The target is a blue (type 1) copper domain-containing protein from Rhodospirillales.

Target sequence: MKYFGFKASTGAAALVAVGGLGAISAFASTSHVISQAEKAFSTKKMEVAVGDSITFVNDDKVKHNIVIKKMDVSSGIQKPGEKIDVLFDKNGKFKVRCGIHPKMKVTVVVK

Starting binder sequence: PEDDDDLTPEEVRANLREFFEDFREDMRAKGKEISDAAIESLIDEYYSDDGPDPDYLMAKLAREIAAA

Here is the predicted structure of the unmutated complex.
């Protein structure tokens, strides 16, 4: 079974949060953002919780992709301005690379 | 503790091929053709010693096409 990141374009469901209860549910997941620019990820390392997602945004002028070997993730070509969402649903340490620019990497630690 | 989530040369070749094939589709839209042999030659050049950046290789090919 292939796992693909999906393009995240419509944010209607995420708008609810701030006006509700005074406390955030313990079951809420977080969506993080990593930018790709100048042939580099915006950070070298990110810690997330199991169940969190990361949105990878191509803020570069060249094409990239997202490859995570341990998760069997291969996004395909990510054009300038495109976003790839990846769910991190397992404990571990995952090296995220651009397969076109293999020296581009970020380590995601999922606790 | 072995870092087996590094991309193998074979995996990198596959990703570079996809990249250059995407560029070939862009050029076909402009009436220009790029052969499989040209794509494989660029991938081989990437793997020569600390080979050139893939974007540089694509730009080099684009320049050669324009000069032909």

Every structure and binding outcome here comes from a computed prediction of the interface, not from measurement.

The first variant makes the binder swaps D6→E and P54→T, and predicted binding is weaker. The longer E6 keeps a backbone hydrogen bond to target K69 but loses the salt bridge with target R97. In helix 3, T54 hydrogen-bonds to target H101 and the I100 backbone, where proline simply rested against both residues. The new bonds apparently do not offset the losses, though neither swap is tested alone.

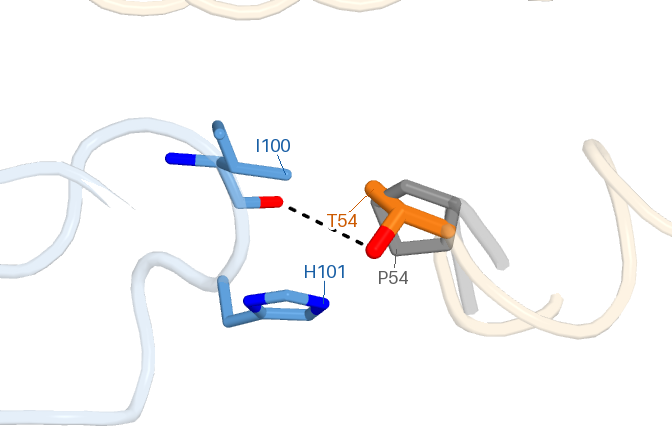
P54→T beside target I100 and H101, with the old side chain gray, the new one orange and target residues blue. Dashes in these pictures mark polar contacts in a single prediction; the text counts only contacts that most of the models share.

With D26→E and Y46→F, predicted binding is essentially unchanged. Either acid at binder position 26 pairs with target K63, while F46 in helix 2 settles against target P102, which tyrosine only grazed. The starting design remains the baseline.

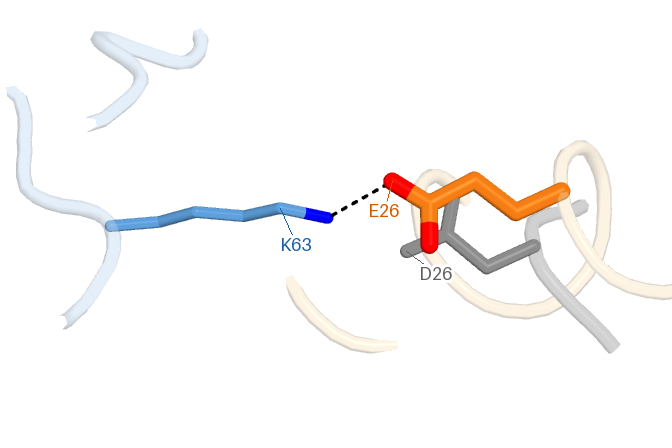
D26→E beside target K63.

Together, V12→K and A14→V in helix 1 are expected to hurt. Binder V12 lay against target P102, whereas lysine finds no lasting partner, and position 14 has none before or after. Losing nonpolar contact with the proline ring is a plausible cause.

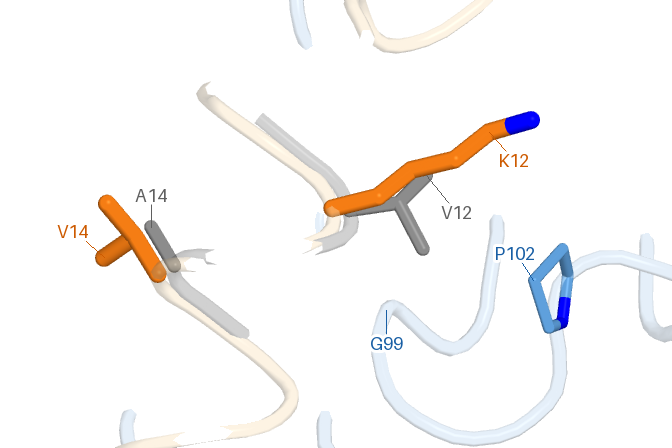
V12→K and A14→V with target G99 and P102.

Combining D4→W, N15→T, D53→Q and D55→Y makes predicted binding much weaker. The binder can no longer be placed reliably, so its new contacts are unknown. In the baseline, binder D53 and D55 both pair with target K39, D55 hydrogen-bonds to target H101, and N15 to target N65. Disturbing all these polar links at once may explain the drop.

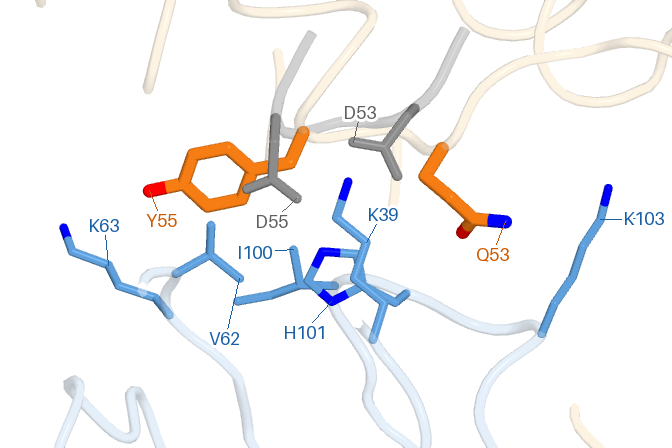
D55→Y and D53→Q near target K39, V62 and H101.

The pair D5→E and E18→K makes little predicted difference. Binder E5 gives up the salt bridge with target K95, and K18 only brushes target I77, on which glutamate rested. Neither original contact seems essential.

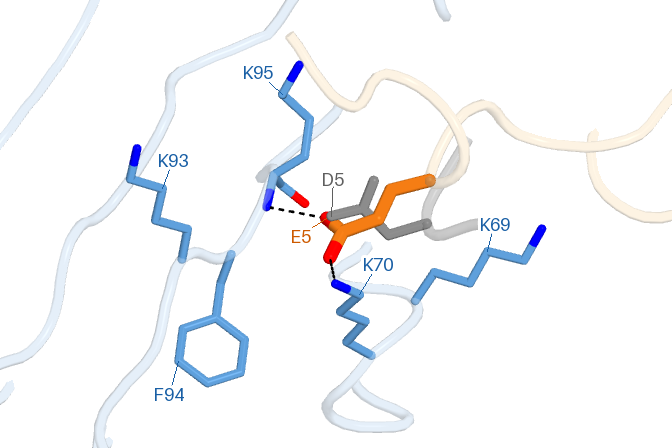
D5→E near target K69, K70 and K95.

Predicted binding is weaker with L7→V and D26→E. Binder L7 skimmed target V67, R97 and G99; valine sits against R97, and binder E26 still pairs with target K63. Since D26→E was tolerated earlier, suspicion falls on the shorter, branched valine, although its contacts show no clear penalty.

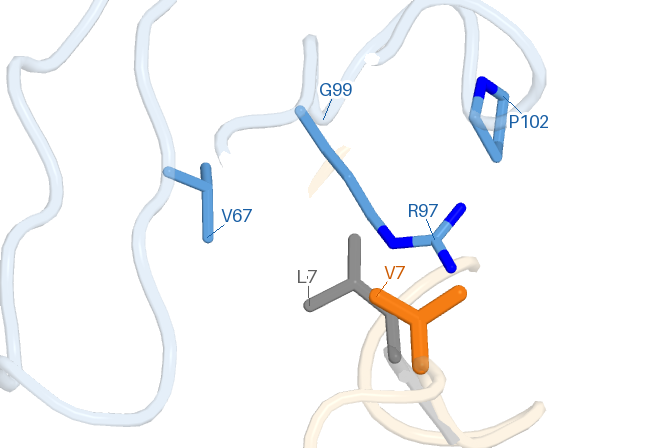
L7→V with target V67, R97 and G99.

The swaps E18→G and D22→Q are expected to hurt greatly. Both binder positions loosen their hold on target I77, and neutral Q22 loses the salt bridge with target K63. Glycine also tends to destabilize helices, so helix 1 may suffer in both shape and contacts.

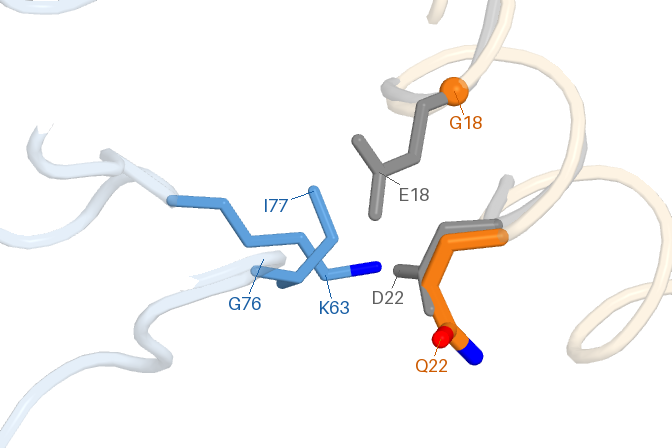
D22→Q and E18→G with target K63, G76 and I77.

For N15→Q and L16→M, the prediction is weaker binding. Binder Q15 retains the hydrogen bond to target N65 and the contact with G99, and M16 lies on target I100 as leucine did. The contacts do not explain the result; the longer, more flexible side chains may cost more to hold in place.

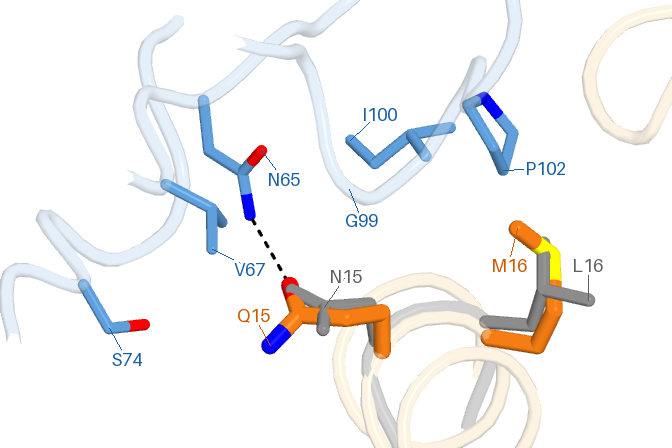
N15→Q and L16→M with target N65, G99 and I100.

A variant carrying D3→S, D4→E, D5→Y and E18→Q is predicted to bind about as well as the baseline. Binder positions 3 and 5 lose their salt bridges with target K95, and Y5 leans on target K70 instead. Binder E4 stays peripheral, while Q18 still meets target I77. Charge pairing with K95 again looks dispensable.

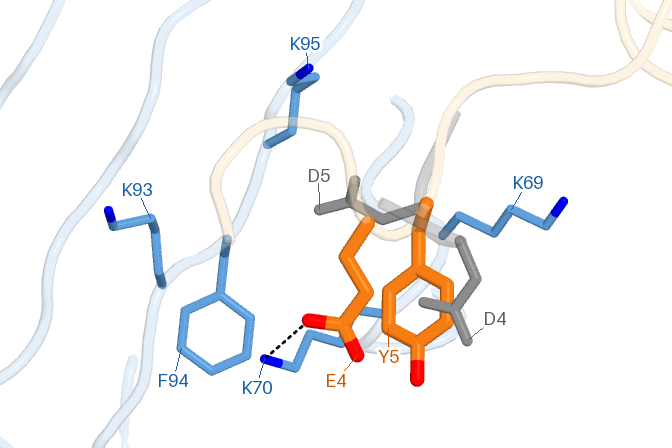
D5→Y and D4→E near target K69, K70 and K95.

With D4→E and N15→H, predicted binding is stronger. Binder H15 preserves asparagine's hydrogen bond to target N65 and its contact with G99, and also reaches target V67. Binder E4 hardly meets the target, so the likelier contributor is histidine, whose ring offers both polar atoms and a flat packing surface. Both swaps enter the baseline.

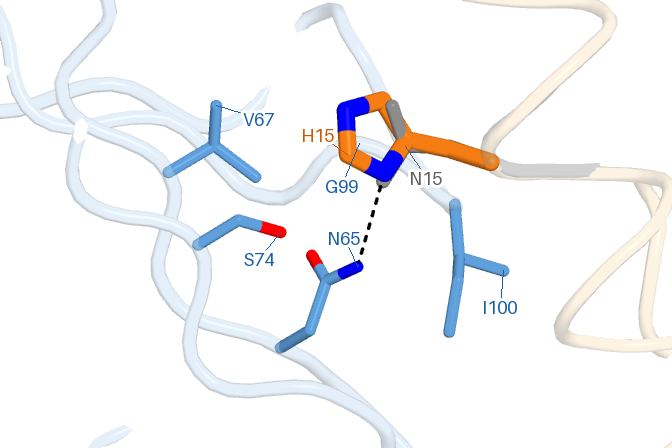
N15→H with target N65, V67 and G99.

Adding E2→P, D6→E, V12→H and P54→V is expected to help. Binder H12 covers target P102 as valine did and adds a hydrogen bond to the target I100 backbone. Binder E6 keeps its links to target K69 and R97, though not the K95 salt bridge that D6 makes in this baseline. Binder V54 touches target I100 but no longer H101, and position 2 stays free. Nearby, binder D5 gains a backbone hydrogen bond to target R97, and L7 shifts from R97 to G99. The new hydrogen bonds may account for the gain, but no swap is isolated. All four are carried forward.

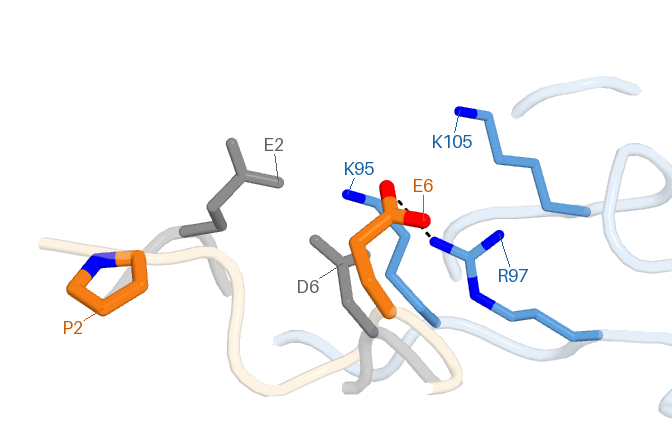
D6→E and E2→P with target K95, R97 and K105.

Predicted binding becomes much weaker after L7→M and H12→F. Binder M7 trades target G99 for V67. F12 spreads over target R97, G99 and P102, but its ring cannot hydrogen-bond to I100. The bonds from binder H15 to target N65, E4 to K69 and D5 to R97 also disappear. New contacts, including some with target K95, seem a poor substitute for this network.

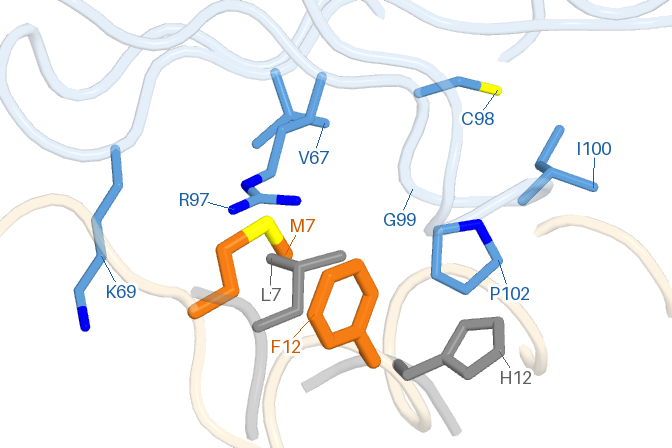
L7→M and H12→F with target V67, R97, G99, I100 and P102.

The swaps P1→G and K60→R give stronger predicted binding. Neither binder position holds a steady contact with the target before or after, so the interface offers no explanation. This variant becomes the baseline.

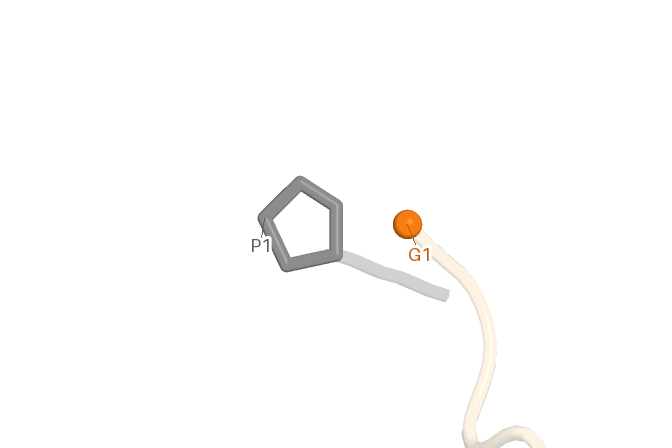
P1→G, with no target residue close enough to be drawn.

Introducing E4→D, E11→D, E18→Y and D22→L is expected to hurt severely. No dependable binding geometry emerges. In the baseline, binder E11 pairs with target K69 and D22 with target K63, while E18 and D22 flank target I77. Shortening one paired acid and replacing the other with leucine could disrupt both salt bridges, and the bulky tyrosine may add strain.

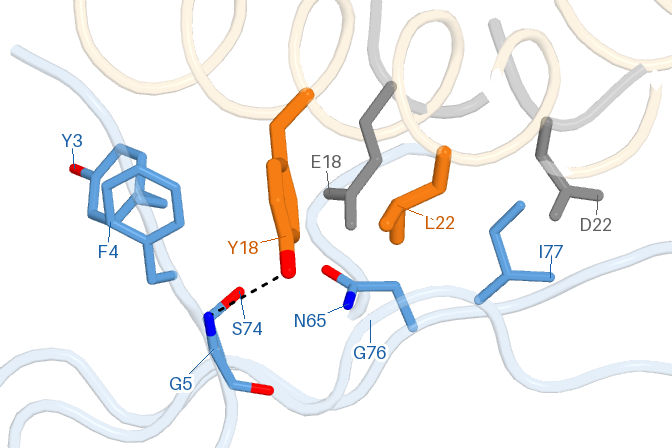
E18→Y and D22→L with target N65, S74, G76 and I77.

Predicted binding holds level with D3→G and D22→S. Binder S22 replaces the salt bridge to target K63 with a hydrogen bond and stays against target I77, while position 3 remains marginal. A small polar side chain thus appears sufficient at position 22. Neither swap is retained.

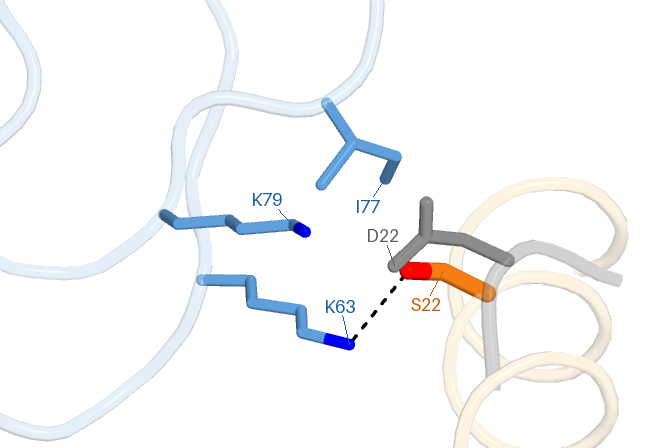
D22→S with target K63, I77 and K79.

Pairing D22→S with D50→P also leaves predicted binding about the same. Serine again hydrogen-bonds to target K63 and touches I77, and binder loop position 50 has no stable target contact in either form. This supports the inference that position 22 can do without its charge. The baseline stands.

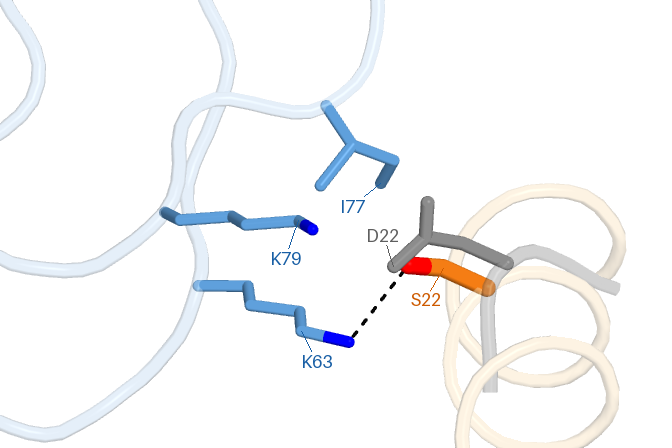
D22→S beside target K63, I77 and K79.

With D5→Y and D55→Y, predicted binding is far weaker. Binder Y5 keeps the earlier contacts and adds hydrogen bonds to target K70 and the K93 backbone. Binder Y55, however, retains only target V62, losing the salt bridge with K39 and the hydrogen bond to H101. Because D5→Y was tolerated on an earlier baseline, and both variants containing D55→Y fare badly, the loss of D55 is the more probable cause.

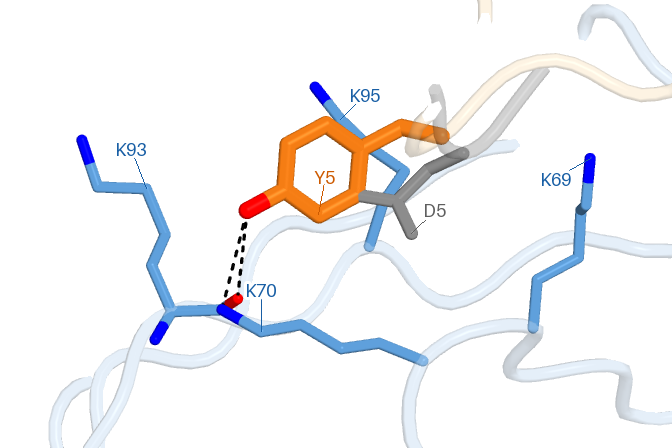
D5→Y with target K69, K70, K93 and K95.

The best design overall carries P1→G, E2→P, D4→E, D6→E, V12→H, N15→H, P54→V and K60→R. Its predicted binding is much stronger than that of the starting design, and its interface is modelled with confidence.

Final binder sequence: GPDEDELTPEEHRAHLREFFEDFREDMRAKGKEISDAAIESLIDEYYSDDGPDVDYLMARLAREIAAA

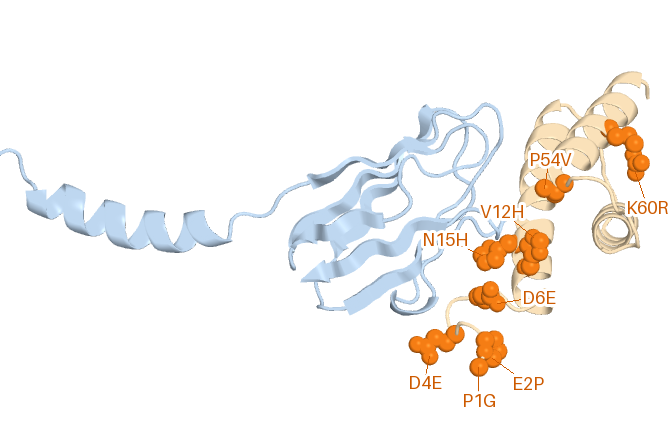
The whole final complex, with the target pale blue, the binder pale orange and side chains that differ from the start as orange spheres.

The predictions favor a binder that meets this target's lysines with acids: E11 for target K69, D22 and D26 for K63, and D53 and especially D55 for K39, with D55 also bonding to target H101. Binder position 26 accepts glutamate, and position 22 accepts a serine that still reaches target K63 and I77. Along helix 1, the favored side chains at 12 and 15 both pack and hydrogen-bond, as histidine does against target I100 and P102 and against target N65, V67 and G99. Binder L7 supplies nonpolar contact with target G99, and L16 and F19 cover target I100, while positions 3 to 5 appear permissive.

Since the swaps come in groups, the cautions are inferences. The predictions argue against tyrosine at binder position 55, lysine or phenylalanine at 12, threonine or glutamine at 15, valine or methionine at 7, and changing 18 and 22 together in ways that loosen the grip on target K63 and I77.